The target is the Cgi121 subunit of the KEOPS tRNA threonylcarbamoyladenosine modification complex, from Methanococcaceae.

Target sequence: MIIKGIRDAKVPDEIFKMGLEFQIINADLIATKTHILHSIYQAKTKNNISKNIWMEILLRASGQKQISNAIKVLGARKGNICVVCGDEKTFEQIKDIVKGLVDDSVLELNDEKEKKIREVFEINLHGKLIERVCEKIALIEVQ

Starting minibinder: STLRDARALYFVKEMEEAGRVEEKFEMLAEMDDDEVRSLYRRLKKDPEFRAVLRRYRRLLKANGGEDDDDD

Modelled complex:
Amino acid sequence: MIIKGIRDAKVPDEIFKMGLEFQIINADLIATKTHILHSIYQAKTKNNISKNIWMEILLRASGQKQISNAIKVLGARKGNICVVCGDEKTFEQIKDIVKGLVDDSVLELNDEKEKKIREVFEINLHGKLIERVCEKIALIEVQ
Amino acid sequence: STLRDARALYFVKEMEEAGRVEEKFEMLAEMDDDEVRSLYRRLKKDPEFRAVLRRYRRLLKANGGEDDDDD
Repeated sequence: MIIKGIRDAKVPDEIFKMGLEFQIINADLIATKTHILHSIYQAKTKNNISKNIWMEILLRASGQKQISNAIKVLGARKGNICVVCGDEKTFEQIKDIVKGLVDDSVLELNDEKEKKIREVFEINLHGKLIERVCEKIALIEVQ
Repeated sequence: STLRDARALYFVKEMEEAGRVEEKFEMLAEMDDDEVRSLYRRLKKDPEFRAVLRRYRRLLKANGGEDDDDD
């Protein structure tokens, strides 16, 4: 799996009609690359709640049980995005369509992102944010 | 399984200290249940892993989940 950040992207609706295998996630709500790696692991190893692996990754990464809520929380159509796909050919096609600048630093935490992530994921506990986010993701099926 | 989930959460901790977590997630995803249990027998002496497992078991219980890897 390829996981890449793109700064200042614009995601046209047409990209979803081209038969490409990918997922796009709001990078402002990603708690490092590890958040996505853990979500891919969950999507590959747990019983699927959604219809395909790309939607399952979004569902797991959001900590939501319903795909409509996952889209509301982590869906992105513009700004800093994370692209998840199976190969570099697919990534190059997405990159050419969404424009923006490939920049994996959009996946890194900062104080502003931590505030947003704590609010959206409802995490008030002490300790490393990435660990608390991934715990919520692991607990999706018991909720 | 609970042991698989705890091992994955332990890898999340390792990412903060080391840079090769991608390979560890792929390895864990390919292990069968006997391989995971063998890994657990080695890791159960590691206090960091024990803390992760104990916390996750507590969270499961608090949320009405079941620990399916009772040792």

All structures and binding changes here are computational predictions, not experimental observations.

The first design, L9F+E22W, is predicted to impair binding severely, so the starting sequence remains the incumbent. Binder L9, in helix 1, rests against target C134 and E135, while binder E22, in helix 2, forms a salt bridge with target K33 and touches L37. The mutant cannot be placed reliably on the target. The larger rings may not fit, and tryptophan cannot supply the charge that pairs with K33, but neither mutation can be blamed alone.

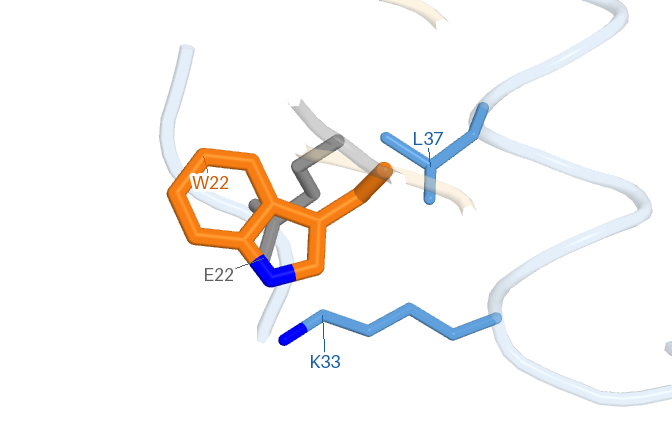
E22W beside target K33 and L37, with the old side chain in gray, the new one in orange and target residues in blue. Dashes in these pictures mark polar contacts in a single prediction; a bond that most other predictions lack is treated as absent in the text.

D32S is computed to be about neutral and is not kept. The position lies in the loop between binder helices 2 and 3, where neither aspartate nor serine makes lasting contact with the target. This charge appears dispensable in the starting design.

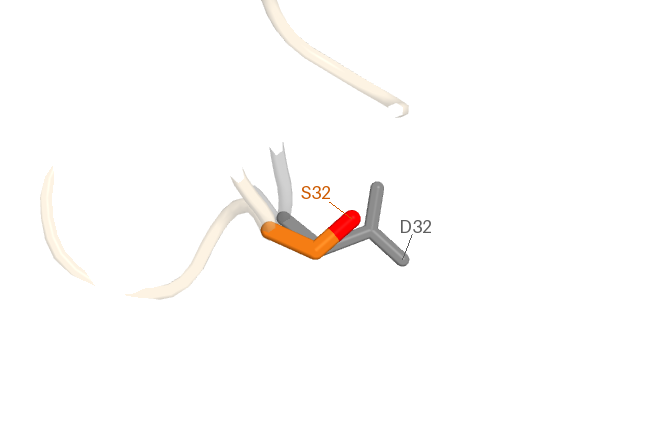
D32S, with no target residue near enough to draw.

Next comes M31A+D70E, which is expected to help a great deal and becomes the incumbent. One mutation trims a methionine in the loop after binder helix 2, and the other lengthens an acidic side chain in the C-terminal tail. Neither position engages the target before or after, so the contacts don't explain the gain. An effect on the binder's own conformation is possible, and could come from either mutation or both.

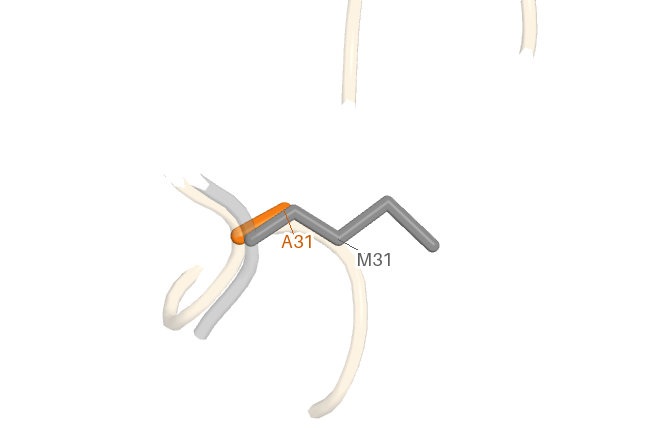
M31A, with no target residue within drawing range.

On that background, K13R is computed to be strongly unfavorable, and lysine stays. In the incumbent, this helix 1 lysine lies against target E131. Arginine keeps that contact and forms a salt bridge with the same glutamate. That looks like sound chemistry and leaves the loss unexplained: a modelled salt bridge does not guarantee a better design.

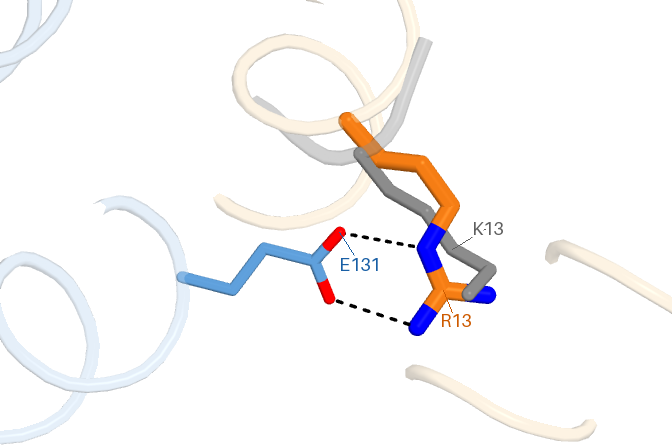
K13R next to target E131.

D32S+D34A is expected to hurt badly and is dropped. It removes negative charges from the binder's loop and the start of helix 3, with no persistent target contact in either version. Since D32S alone made little difference, suspicion falls on D34A, and aspartate often stabilizes the first turn of a helix. However, the background has changed and D34A is not isolated, so this is only a guess.

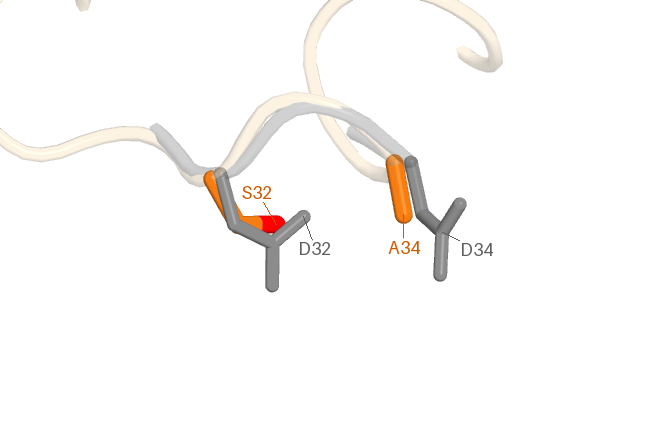
D32S+D34A, with no target residue close enough to show.

With V21Y+N63F, the prediction is sharply impaired binding, and the incumbent stands. Binder V21, in helix 2, has no steady partner on the target, while N63, in helix 4, only grazes target L139, V142 and Q143. An aromatic ring might seem a natural way to reach those hydrophobic residues, but the double mutant has no trustworthy bound structure. Crowding or a disturbed binder fold could be responsible.

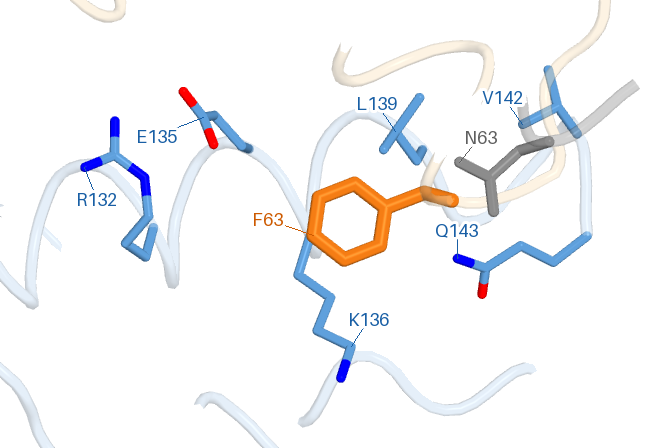
N63F laid onto the earlier design's pose, with target R132, E135, K136, L139, V142 and Q143.

F25L+L60F is computed to be highly unfavorable and is discarded. Binder F25, in helix 2, nestles against target L37, H38 and Y41, and binder L60, in helix 4, meets target L139. No dependable pose emerges for the mutant. Both positions stay hydrophobic, which suggests that shape matters: leucine may underfill the ring's site, phenylalanine may crowd L139, or both.

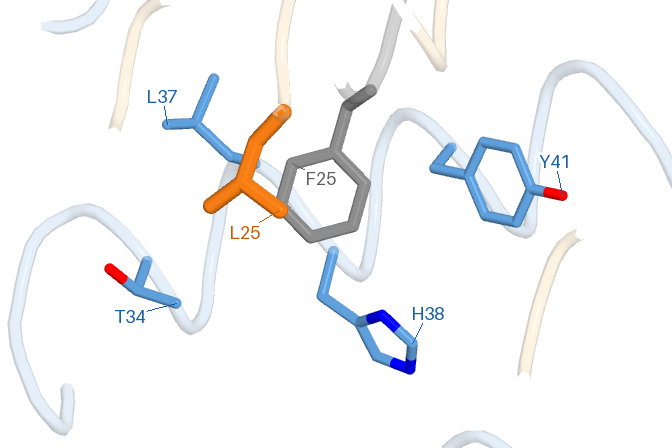
F25L among target T34, L37, H38 and Y41.

The charge reversal R42E is predicted to impair binding greatly, so arginine is retained. Neither side chain at this position in binder helix 3 holds on to the target, and direct contacts offer no explanation. The extra negative charge may upset electrostatics within the binder or act on the target at a distance.

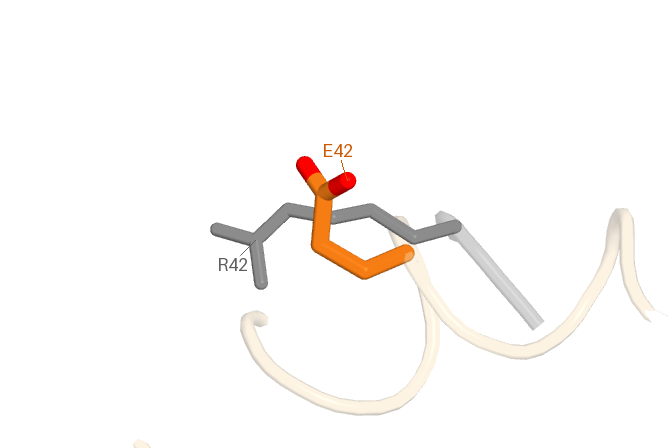
R42E, with no target residue near enough to appear.

R54E, in binder helix 4, is expected to hurt severely and is rejected. R54 has no stable target contact, yet the glutamate version loses any convincing placement. Its binder neighbor R55 pairs with target E135, so one possibility is that an acid here competes for R55 or makes the helix less suited to that acidic patch.

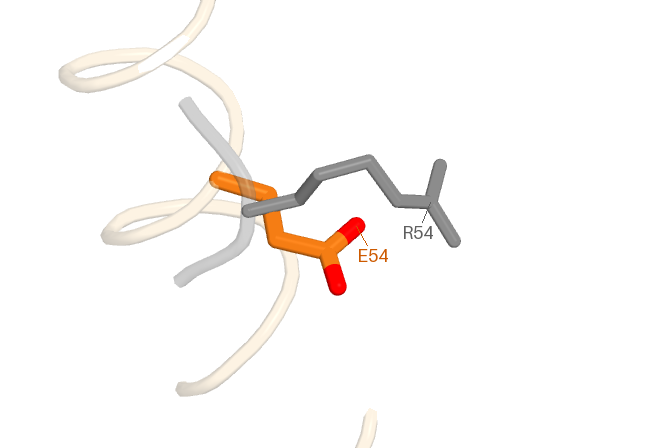
R54E laid onto the earlier design's pose, with no target residue in drawing range.

R7M is predicted to improve binding, and it joins M31A+D70E in the incumbent. It replaces a charged side chain in helix 1 with a flexible, nonpolar one, though neither steadily touches the target. Elsewhere, binder A18 now rests on target K33, and binder E22 loses its salt bridge to that lysine. The benefit therefore seems indirect, perhaps a shift in how helices 1 and 2 sit together.

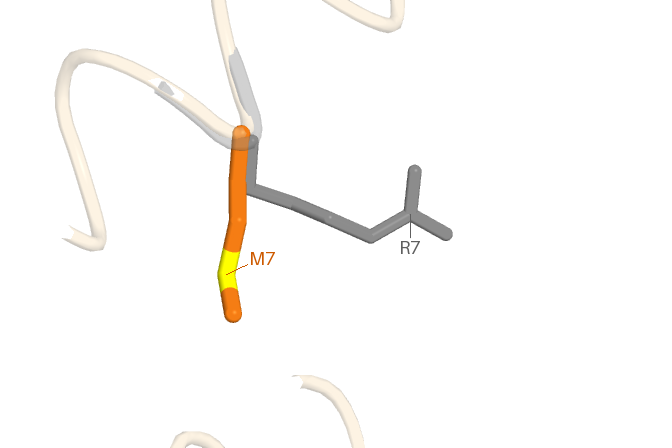
R7M, with no target residue close enough to draw.

For E48D+E70A, essentially no change in binding is expected, and the incumbent stays. The mutations shorten an acid in binder helix 4 and remove one from the tail, both without direct target contact. The salt bridge that the incumbent makes between binder K13 and target E131 disappears at no evident net cost. Tolerance of alanine at 70 hints that M31A mattered more in the earlier pair, without proving it.

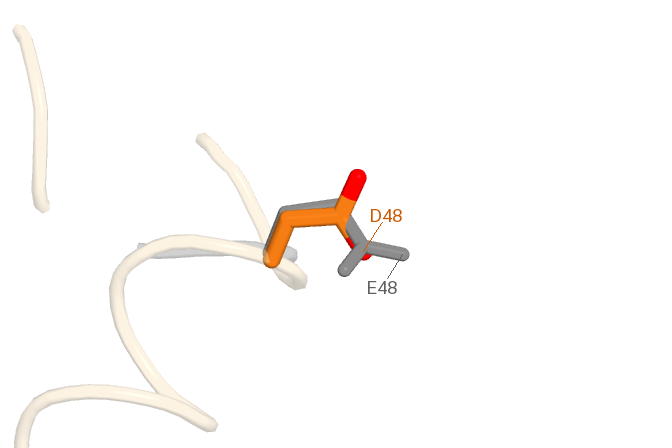
E48D, with no target residue near enough to include.

K13G+F25K is computed to be very unfavorable and goes no further. Glycine gives up the packing and salt bridge with target E131, leaving only a glancing touch, and generally weakens helices. Lysine at binder position 25 still lies along target L37, H38 and Y41 and even hydrogen bonds to H38. Binder L9 also reaches target A138, and binder V21 reaches L37. These additions plausibly fail to offset a floppier helix 1, a charge in a site suited to an aromatic ring, or both.

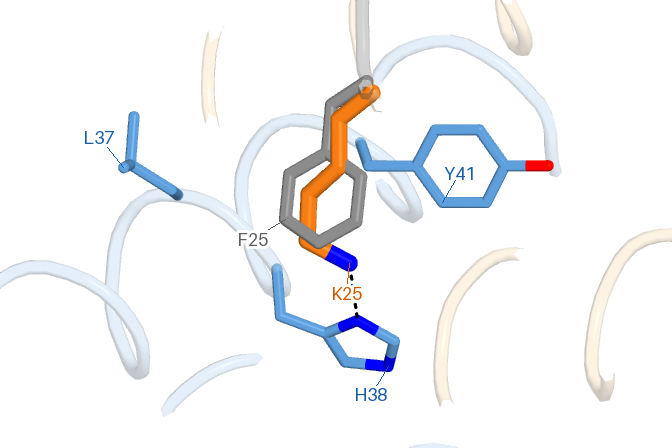
F25K against target L37, H38 and Y41.

E66K is predicted to leave binding much as it is and is not adopted. This residue in the binder's tail has no regular target partner with either charge. Set beside R42E and R54E, it suggests that the cost of a charge reversal depends on its location or direction.

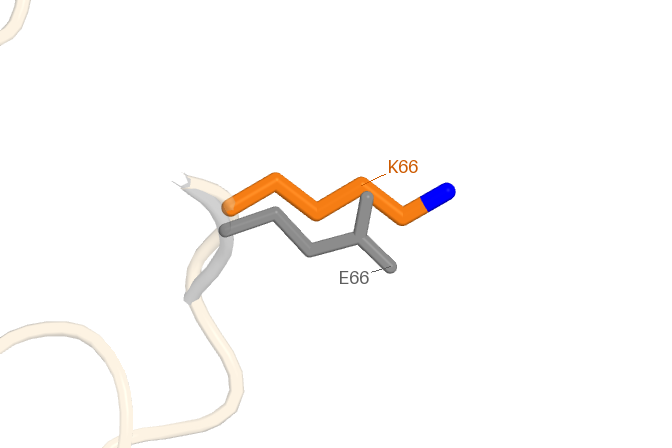
E66K, with no target residue within drawing distance.

A18L, early in binder helix 2, is expected neither to help nor to hurt, so alanine stays. Alanine touches target K33, whereas the larger leucine makes no sustained contact. Extra bulk adds no interface here, and the contact with K33 seems unlikely to be the main reason for the gain from R7M.

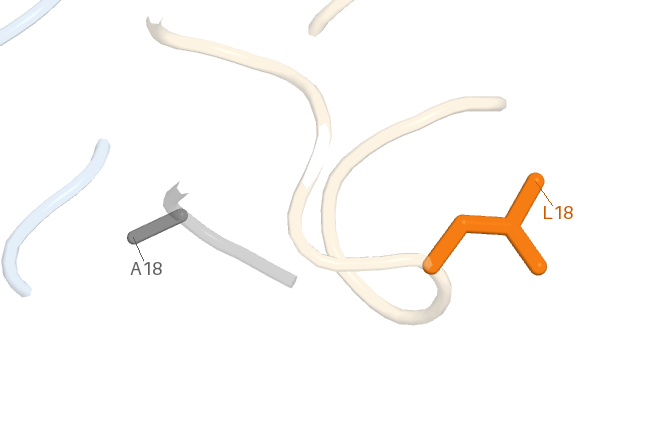
A18L with the old binder laid onto the new pose and no target residue close enough to show.

R4W+V12Y, both in binder helix 1, is predicted to impair binding substantially and is set aside. Position 4 only brushes target Y41 with either side chain. V12 fits among target T34, I130, E131 and C134, and tyrosine keeps all of these but C134. Meanwhile, binder L9 gains target H38, binder E22 regains its salt bridge with K33, and binder A29 comes off Y41. The pattern suggests that a large ring in valine's place shifts the binder, though R4W may share the blame.

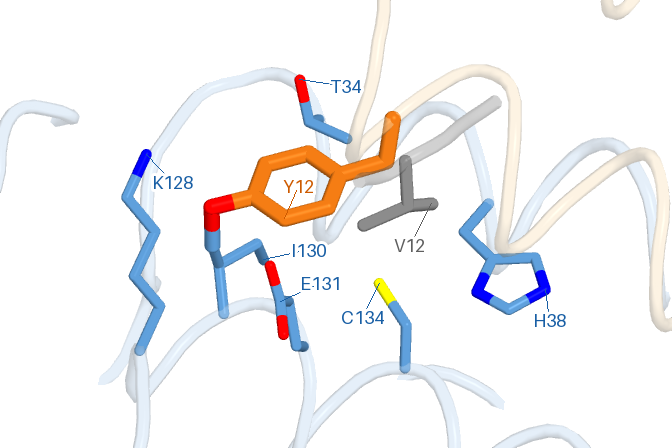
V12Y surrounded by target T34, H38, K128, I130, E131 and C134.

The computed effect of L9M+L60V is roughly neutral, and both leucines are kept. Methionine at binder position 9 holds target E135 but loses C134, while valine at 60 holds target V142 but loses L139. Binder D5 now touches target A138, and binder N63 settles against Q143 with a hydrogen bond. These gains may balance the losses, and nonaromatic hydrophobic side chains seem acceptable here, at least in combination.

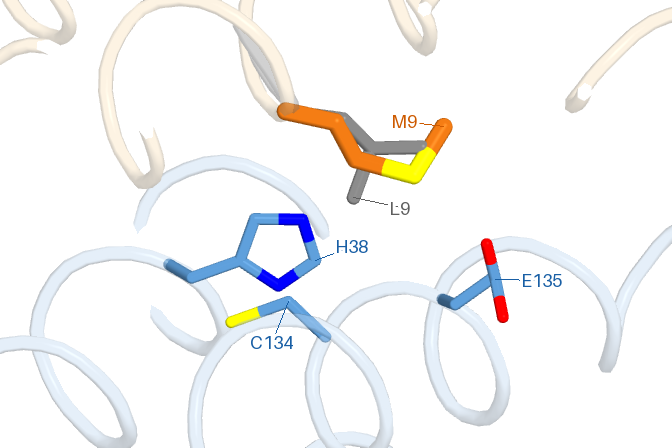
L9M near target H38, C134 and E135.

A29P is expected to hurt, so alanine remains. This helix 2 residue touches target Y41, and proline extends the contact to target K44 and T45. Binder R4 and D5 gain hydrogen bonds to Y41, while binder A18 leaves K33. Proline lacks the backbone NH that a helix uses for hydrogen bonding, so local distortion probably outweighs the added contacts.

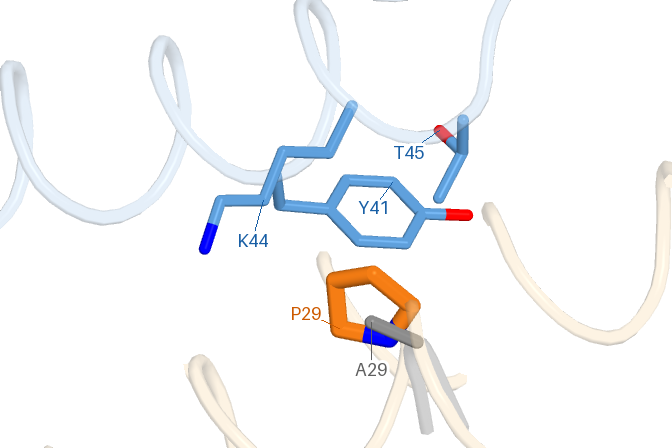
A29P beside target Y41, K44 and T45.

K13R+S38A is predicted to have little effect on binding and is not carried forward. Arginine preserves lysine's packing and salt bridge with target E131 but approaches the like charge of target R132. Binder position 38, in helix 3, has no steady target contact either way. The contacts don't explain why K13R was so costly before. Helix-friendly alanine may compensate, or the R7M background may be more forgiving.

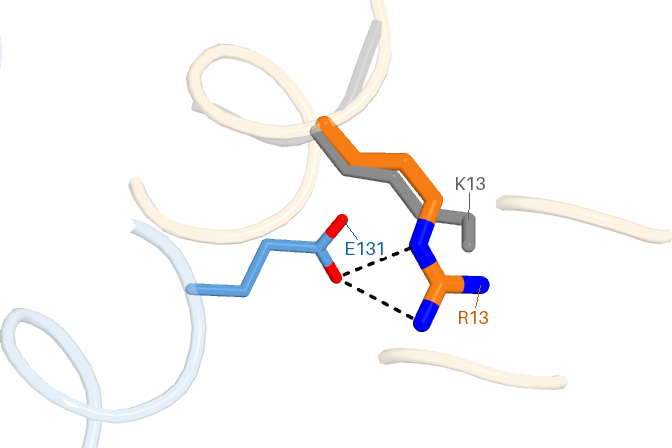
K13R alongside target E131.

The best design overall is R7M+M31A+D70E, which is predicted to improve binding greatly over the start and has a confidently modelled interface.

Final sequence: STLRDAMALYFVKEMEEAGRVEEKFEMLAEADDDEVRSLYRRLKKDPEFRAVLRRYRRLLKANGGEDDDED

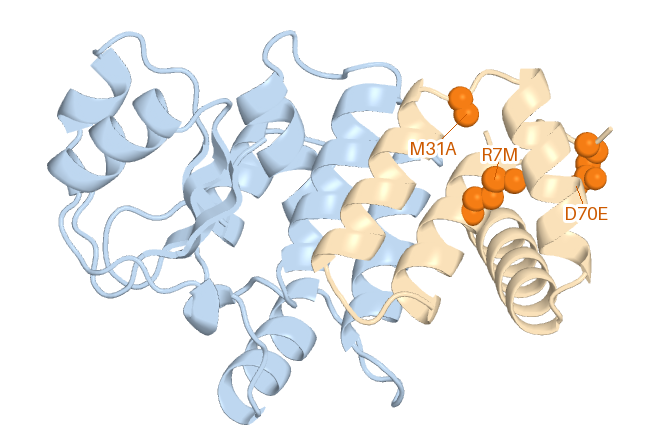
The whole final complex, with the target in pale blue, the binder in pale orange and the side chains changed by R7M+M31A+D70E as orange spheres.

Against this target, the predictions favor closely fitted hydrophobic side chains bordered by complementary charges. Binder F25 supplies an aromatic ring for target L37, H38 and Y41, with binder A8, L28 and A29 also gathered on Y41 and E22 on L37. A compact valine at binder position 12 spans target T34, I130, E131 and C134, and an aliphatic residue at 9 lies beside C134 and E135. In helix 4, binder Y56, L59 and L60 cover target L139, with Y56 hydrogen bonding to the backbone of A138. The charge pairs are binder D5 with target K46, binder K13 with target E131 and binder R55 with target E135, and lysine is the safer choice at 13. Several of these positions are never mutated, so their preferences rest on the modelled structure alone.

The predictions argue against proline at 29 and glutamate at 42 or 54. Less certainly, because the evidence comes from paired mutations, they disfavor replacing F25 or D34, putting glycine at 13, and adding bulky aromatics in or beside the interface. The favorable mutations all lie outside the direct contacts, so the approach the predictions support is to preserve the binding face and tune the scaffold that presents it.